# Designing a minibinder against a Salmonella cytoplasmic protein

The target was a cytoplasmic protein from Salmonella enterica, or possibly one domain of it.

Target sequence: MCRGLQEQGDDLTLPRAIDYYATLPTEVAARDLAQDIAALPYGITLVSIRMNDPQQGFMASFISTDAPQQWHMTEITCQLTDLAEKHGGSFDGWGAPVVQA

The site consisted mainly of β-strands and neighbouring loops, including a stretch near the target's C-terminus. The binder was a 91-residue miniprotein.

Starting sequence: SPLPQDRIAGQQFTLNPDYEATATIVLKKDGTLTVKIRVFDKKTGKTEEVTVEVPRPREEVEAIARELERRFPGRISAEQLERQMRRMLAQ

The two are predicted to dock like this:
Amino acid sequence: MCRGLQEQGDDLTLPRAIDYYATLPTEVAARDLAQDIAALPYGITLVSIRMNDPQQGFMASFISTDAPQQWHMTEITCQLTDLAEKHGGSFDGWGAPVVQA
Amino acid sequence: SPLPQDRIAGQQFTLNPDYEATATIVLKKDGTLTVKIRVFDKKTGKTEEVTVEVPRPREEVEAIARELERRFPGRISAEQLERQMRRMLAQ
Repeated sequence: MCRGLQEQGDDLTLPRAIDYYATLPTEVAARDLAQDIAALPYGITLVSIRMNDPQQGFMASFISTDAPQQWHMTEITCQLTDLAEKHGGSFDGWGAPVVQA
Repeated sequence: SPLPQDRIAGQQFTLNPDYEATATIVLKKDGTLTVKIRVFDKKTGKTEEVTVEVPRPREEVEAIARELERRFPGRISAEQLERQMRRMLAQ
């Protein structure tokens, strides 16, 4: 969460690697989600699709280089949530390194 | 690890549409993990927030996730929370 980054002394205007996570019911759904995400203007690309153990769907991971400003992350995560749900899955959240000014 | 930086992750929970529930997880360079749970009740406008520090997360993530789920029944998932914490620990 962007507030948590600020509390750690982060400068949210600085780009960094951002990881995004989703869970989908099938590998095909995860690959279809990846295609839709790649069509968005945020430069978010697929890193991996892994089967959850014990076989409880598939975890899809994505990455971008971006500055995690609050209004920007709200927009991105809202769209990723809608796209994941379109494919019968869920958007699980995002993570990033803390970058201090 | 080649990058000695603190890391942060957010986890969203969509288990109950009447609530906005999130976890903010910080993994410090010294290996300490901090979990902040925030639950906003859309009907009342009230927020409940809990912060837990986990000094030995590799040993404690399962127990902490279950404890937090018991604190916020039906609003967060221990399984989802534990998965996110382990993902951060695995780098």

In the starting model, the binder's first strand and the loop before it formed backbone hydrogen bonds with target Trp94, Ala96 and Val98. Binder Arg7 made a salt bridge with target Asp19, and the binder's second helix reached target Tyr21 and Met59.

All structures, and all judgments of stronger or weaker binding, came from computation rather than experiment. Each mutant of the binder was made from, and compared with, the best design so far, called the baseline.

## 1. G10V and V26Y

Binder Gly10, in the first strand, shared a backbone hydrogen bond with target Trp94, while Val26, in the binder's second strand, grazed target Gln8. Enlarging both gave a large predicted loss. The mutant could not be placed reliably on the target. Added bulk may have obstructed strand pairing, although either substitution could have been responsible.

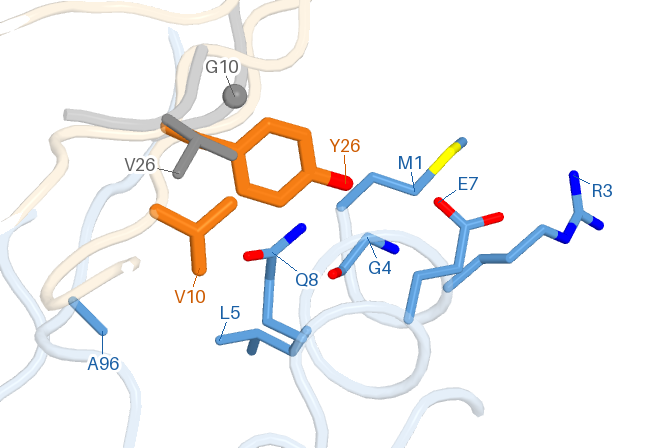
G10V and V26Y laid onto the earlier pose, with old side chains gray, new ones orange and target residues, including Met1, Leu5 and Gln8, blue. Throughout, dashed lines are the polar contacts of just the one model drawn; the text goes by what most predictions agree on, which may be fewer bonds.

## 2. Q84E and R87W

In the binder's second helix, Gln84 lightly touched target Tyr21 and Trp94, and Arg87 rested against target Tyr21 and Met59. The predicted effect was strongly negative, and no dependable binding arrangement emerged. A rigid tryptophan may have fitted poorly, or the more negative helix may have repelled target Asp92.

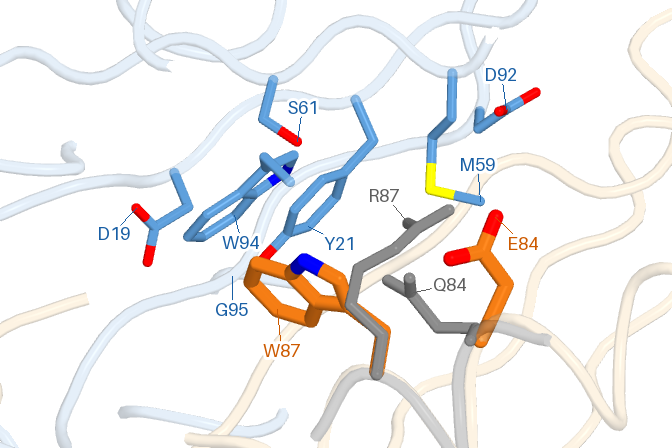
Q84E and R87W laid onto the earlier pose, near target Tyr21, Met59, Asp92 and Trp94.

## 3. L15K

Binder Leu15 lay in a loop without steady target contact. Lysine there brought a predicted gain, and this mutant became the baseline. Lys15 made no steady contact either, but the binder shifted: its Ile8 met target Trp94, its Gln11 hydrogen-bonded to the backbone of target Gly93, and its Thr14 reached target Thr81. The salt bridge from binder Lys36 to target Glu7 disappeared. The benefit was presumably indirect, perhaps because lysine suits an exposed loop better than leucine.

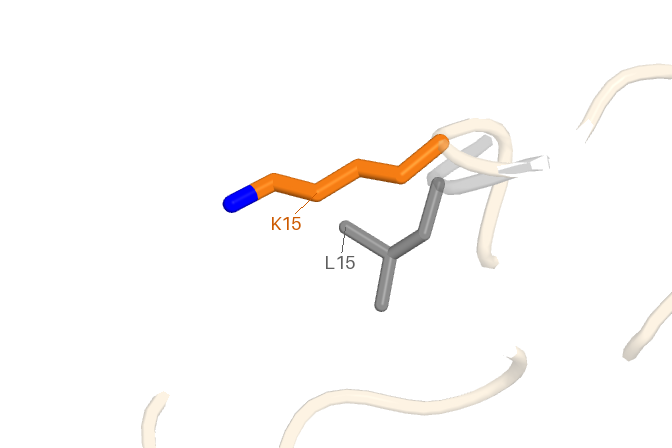
L15K, with the old binder laid onto the new pose and no target residue close enough to draw.

## 4. G10E and M88L

Binder Gly10 paired with target Trp94 through its backbone, whereas binder Met88, in the second helix, had no lasting target contact. The result was a predicted loss. Glu10 kept the pairing, lay against target Met1 and hydrogen-bonded to its backbone, while Leu88 stayed out of contact. The contacts acquired with L15K gave way to others, possibly an unfavorable exchange.

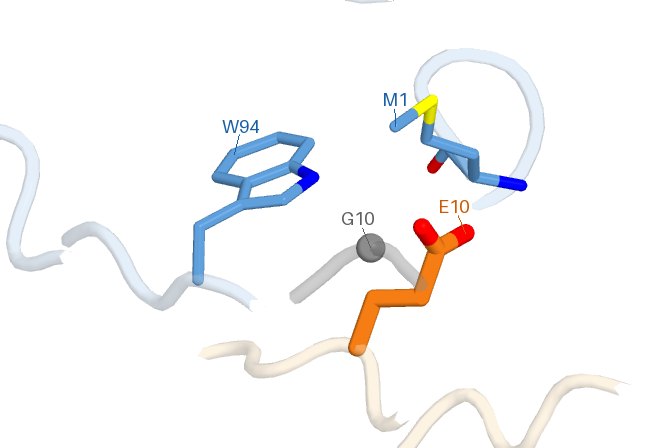
G10E beside target Met1 and Trp94.

## 5. G10E

Here binder Gly10, the backbone partner of target Trp94, was replaced alone. The predicted effect was negative, so G10E did not need M88L to cause a loss. Glu10 touched and hydrogen-bonded to target Met1 and Trp94, yet the contacts acquired with L15K again vanished. In this background, accommodating a side chain apparently cost more than its contacts repaid.

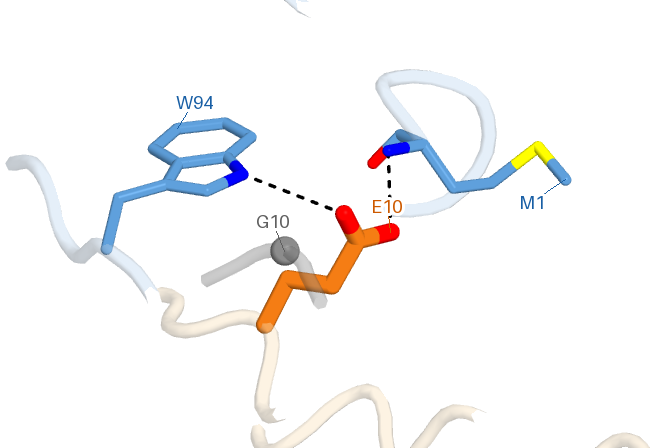
The single substitution G10E, with target Met1 and Trp94.

## 6. I8L and A9V

Binder Ile8 nestled among target Leu5, Trp94, Ala96 and Val98, with a backbone hydrogen bond to Ala96. Binder Ala9 brushed target Trp94 and Gly95. These substitutions produced a large predicted loss, leaving the binder's placement uncertain. Leucine lacks the β-branching that suits isoleucine to strands, and valine may have crowded the target backbone, but the two effects were not separated.

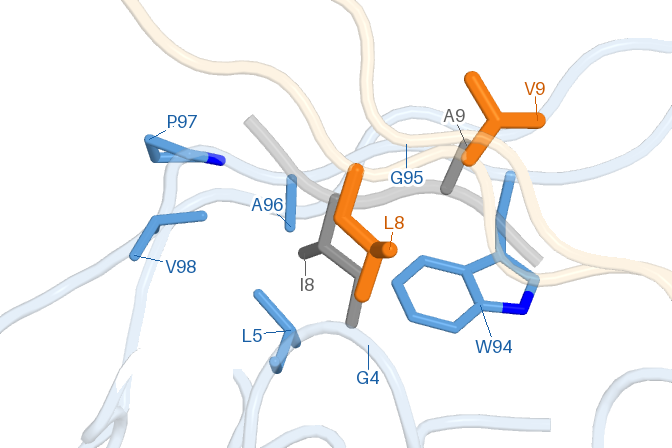
I8L and A9V among target Leu5 and Trp94 through Val98.

## 7. Q11V

Binder Gln11 lay against target Asp92 and hydrogen-bonded to the backbone of target Gly93. Valine had a negative predicted effect. It only skimmed target Met1 and Asp92, and binder Arg87 lost its bond to the Asp92 backbone. Although new contacts formed elsewhere, position 11 seemed to need a longer, polar side chain.

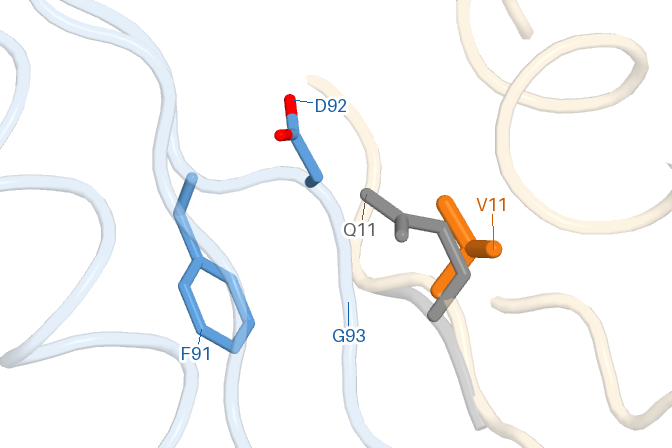
Q11V beside target Phe91, Asp92 and Gly93.

## 8. Q5E and G10E

Gln5, in the binder's opening loop, hydrogen-bonded to the backbone of target Val98, and binder Gly10 paired with target Trp94. A predicted loss followed. The pose shifted, with Glu5 resting on target Pro97 without the Val98 bond, and Glu10 again engaging target Met1. Because G10E alone was unfavorable, the contribution of Q5E remained unclear.

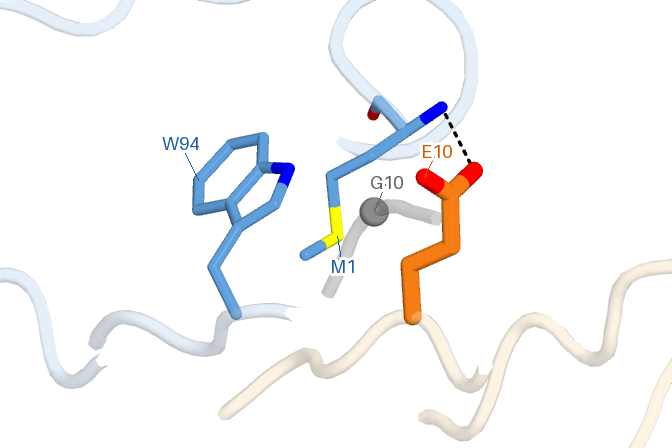
G10E in the double mutant, with target Met1 and Trp94.

## 9. Q5V

This mutant changed only binder Gln5, the hydrogen-bond partner of the target's Val98 backbone. The predicted effect was negative. Val5 made just glancing contact with target Pro97 and Val98, and binder Ile8 parted from target Trp94. Valine's short, nonpolar side chain probably secured this end of the interface less well.

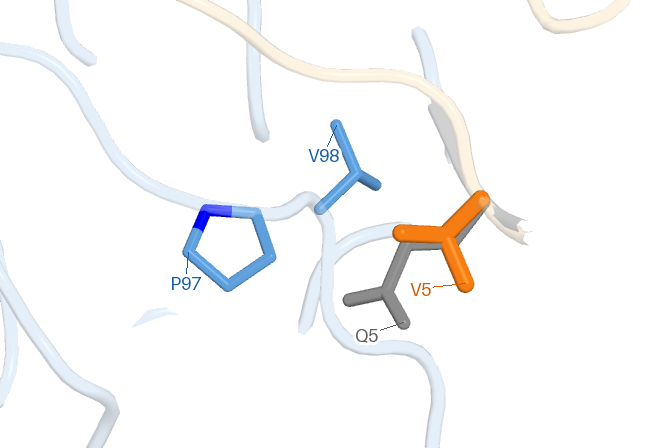
Q5V next to target Pro97 and Val98.

## 10. G10E and Q12P

Binder Gly10 paired with target Trp94, while binder Gln12 only grazed target Thr74, Thr77 and Cys78. Together the substitutions gave a predicted gain, and both joined L15K in the baseline.

Pro12 settled against target Phe91 and Gly93, while Glu10 kept the backbone bond and touched target Met1 and Trp94. Binder Val26 met target Gln8, and binder Lys36 regained its salt bridge with target Glu7. Comparison with G10E alone pointed to Q12P as the deciding change, plausibly because proline's ring offered a nonpolar surface to Phe91 and stiffened the binder's backbone. Proline was not tested with glycine at position 10.

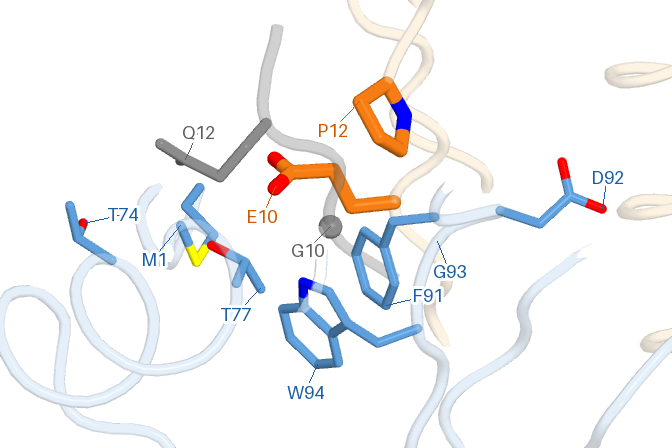
G10E and Q12P with target Met1, Thr74, Thr77 and Phe91 through Trp94.

## 11. I8D and P12T

Binder Ile8 contacted target Gly4, Leu5 and Val98 and paired with target Ala96; binder Pro12 sat against target Phe91 and Gly93. The predicted loss was large. The binder adopted a different pose, in which Asp8 paired with target Val98 and Thr12 with target Trp94, roles previously held by binder positions 6 and 10. Removing these nonpolar side chains apparently let the strand slip out of register.

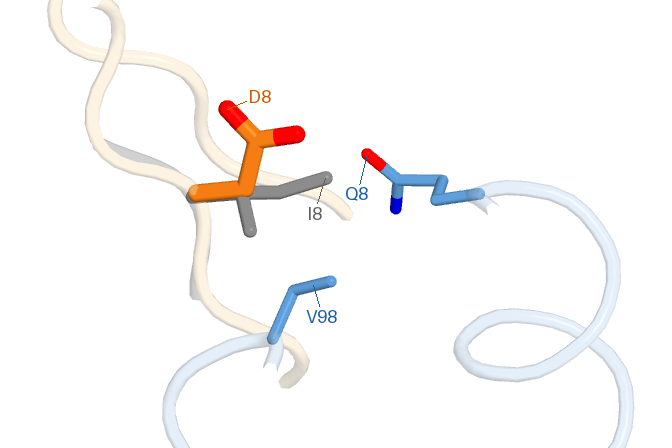
I8D near target Gln8 and Val98, with the old binder laid onto the new pose.

## 12. Q84Y

Binder Gln84 now hydrogen-bonded to the backbone of target Asp92. Tyrosine had a strongly negative predicted effect. It leaned on Asp92 without that bond, while binder Pro12 lost target Phe91 and binder Glu10 lost its packing against target Trp94. The bulky ring probably both removed a polar anchor and disturbed the neighbouring strand.

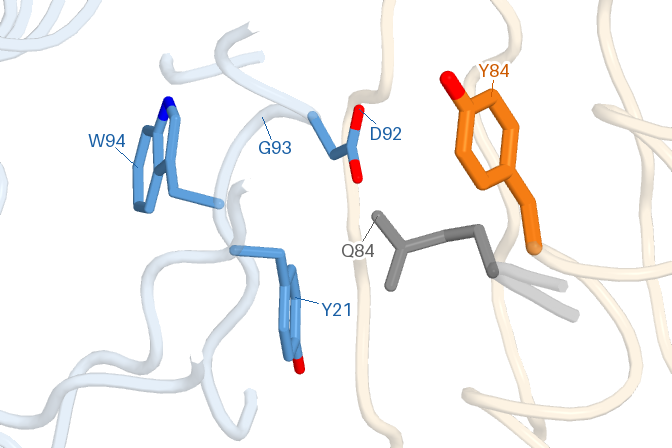
Q84Y among target Tyr21, Asp92, Gly93 and Trp94.

## 13. E79S and R83H

In the binder's second helix, Glu79 had no steady target contact, and Arg83 formed a salt bridge with target Asp92. The mutant showed a predicted loss. Ser79 remained out of contact, and His83 merely brushed target Asn52 and Met59. Binder Gln80 and Arg87 also lost hydrogen bonds to Asp92. Histidine, shorter and mostly uncharged, probably could not sustain this network, although E79S may have contributed.

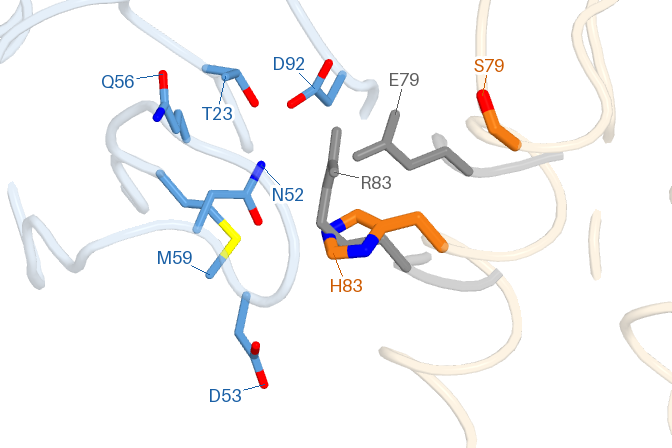
E79S and R83H, with target residues including Asn52, Met59 and Asp92.

## 14. K36E and R83K

Binder Lys36, in the third strand, formed a salt bridge with target Glu7, as binder Arg83 did with target Asp92. The predicted effect was negative. Glu36 found a salt bridge with target Arg3 but lay near the like charge of Glu7. Lys83 left Asp92 and grazed target Thr23, Asn52 and Gln56. Positive charge alone thus seemed insufficient to keep that bridge, though either substitution could explain the loss.

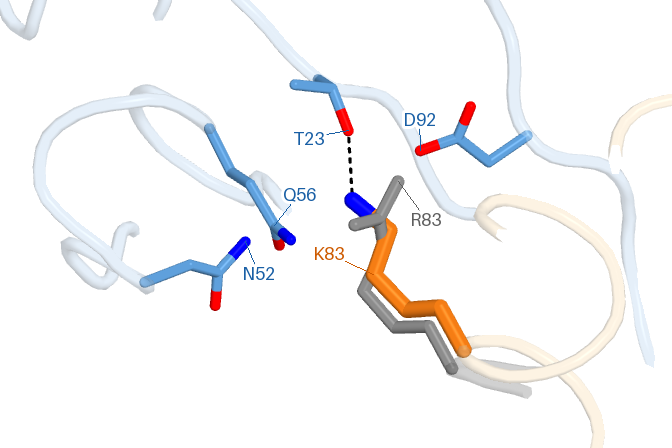
R83K with target Thr23, Asn52, Gln56 and Asp92.

## 15. E10Q and Q11N

Binder Glu10 touched target Met1 and Trp94, and binder Gln11 hydrogen-bonded to target Asp92. These conservative substitutions caused a large predicted loss. Gln10 retained the backbone pairing but no longer lay against Trp94, and Asn11 touched Asp92 without bonding. Binder Gln84 and Arg87 also lost their bonds to the Asp92 backbone. Insufficient reach at position 11 would agree with Q11V, but E10Q may have mattered too.

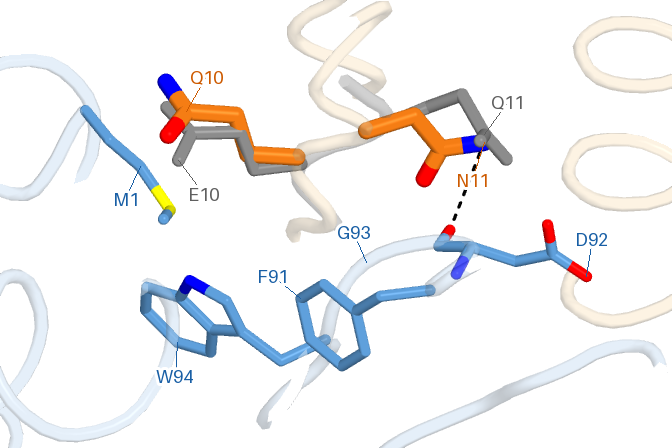
E10Q and Q11N beside target Met1 and Phe91 through Trp94.

## 16. A9F and V26I

Binder Ala9 lightly touched target Trp94 and Gly95, and binder Val26 rested on target Gln8. The outcome was a predicted loss. Ile26 kept its contact, and Phe9 spread across target Tyr21, Gly93, Trp94 and Gly95. However, binder Gln80, Arg83 and Gln84 lost their polar links to target Asp92, suggesting that the ring gained its place at the helix's expense.

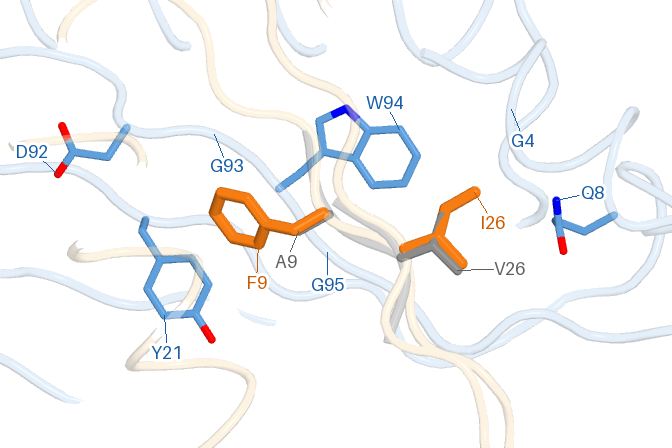
A9F and V26I with target residues including Gln8, Tyr21, Trp94 and Gly95.

## 17. D6E and I64V

Binder Asp6, in the opening loop, lay against target Val98 and shared a backbone hydrogen bond with it. Binder Ile64, in the first helix, had no steady target contact. The predicted effect was positive, and both substitutions entered the baseline. Glu6 kept the same contacts, Val64 made none, and binder Arg83 gained contact with target Met59. These small differences did not clearly explain the gain or assign it to either substitution.

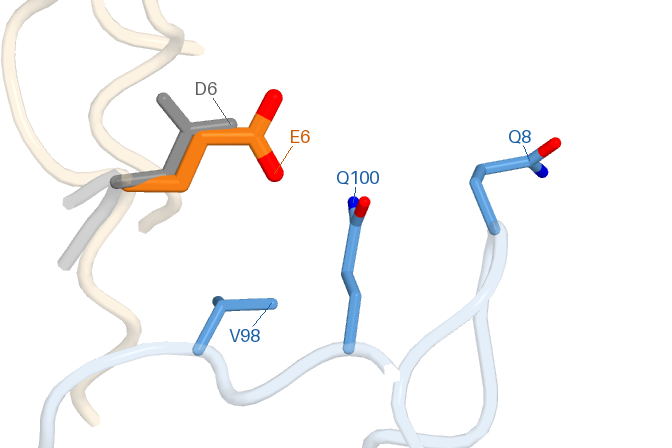
D6E near target Gln8, Val98 and Gln100.

## 18. E6D and Q80R

Binder Glu6 paired with target Val98, and binder Gln80 hydrogen-bonded to target Asp92. This mutant gave a predicted loss. Asp6 preserved the Val98 contacts, while Arg80 formed a salt bridge with Asp92 and bonded to the backbone of target Phe91. Meanwhile, binder Arg83 lost its salt bridge to Asp92, and binder Gln11 its hydrogen bond. Arg80 may have competed with these partners, although the reversal at position 6 could also have been costly.

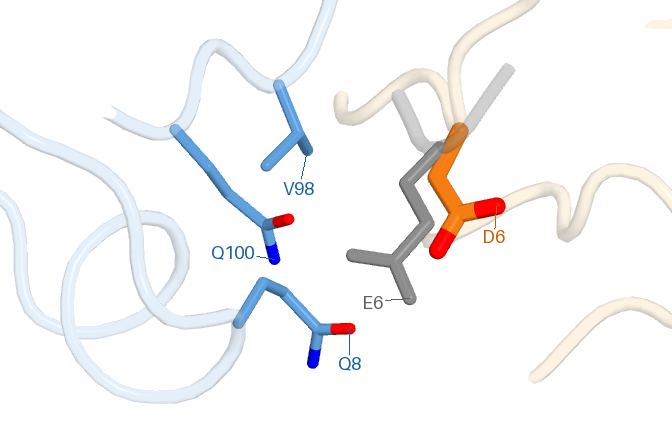
E6D near target Gln8, Val98 and Gln100.

## What the predictions favored

The best design was mutant 17, carrying D6E, G10E, Q12P, L15K and I64V. It showed a large predicted gain over the start, and its interface was modelled with confidence.

Final sequence: SPLPQERIAEQPFTKNPDYEATATIVLKKDGTLTVKIRVFDKKTGKTEEVTVEVPRPREEVEAVARELERRFPGRISAEQLERQMRRMLAQ

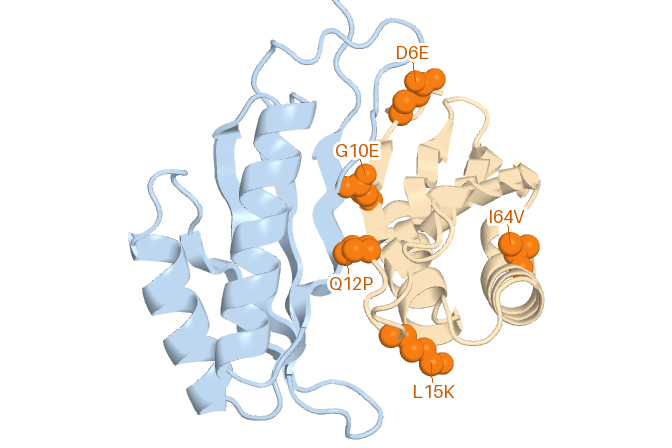
The whole final complex, with the target pale blue, the binder pale orange and side chains that differ from the start as orange spheres.

The predictions favored a binder whose positions 6, 8 and 10 paired through the backbone with target Val98, Ala96 and Trp94. Nonpolar side chains appeared to hold this register: binder Ile8 against target Leu5 and Val98, and binder Pro12 against target Phe91. Binder Arg7 supplied a salt bridge to target Asp19, and glutamine was preferred to valine at binder positions 5 and 11. Glutamate at position 10 was part of a gain only alongside Pro12, while lysine at position 15 helped without steady target contact.

They also favored long, polar side chains around target Asp92, namely binder Gln11, Gln80, Arg83, Gln84 and Arg87. Both arginines combined a salt bridge to Asp92 with packing against target Met59.

The changes to avoid, by these predictions, were shorter side chains at binder positions 11 and 83, polar replacements at 8 and 12, and added bulk at 9 or 84, although several were tested only in pairs. New contacts did not yield a predicted gain when they came at the expense of the strand register or the network around target Asp92.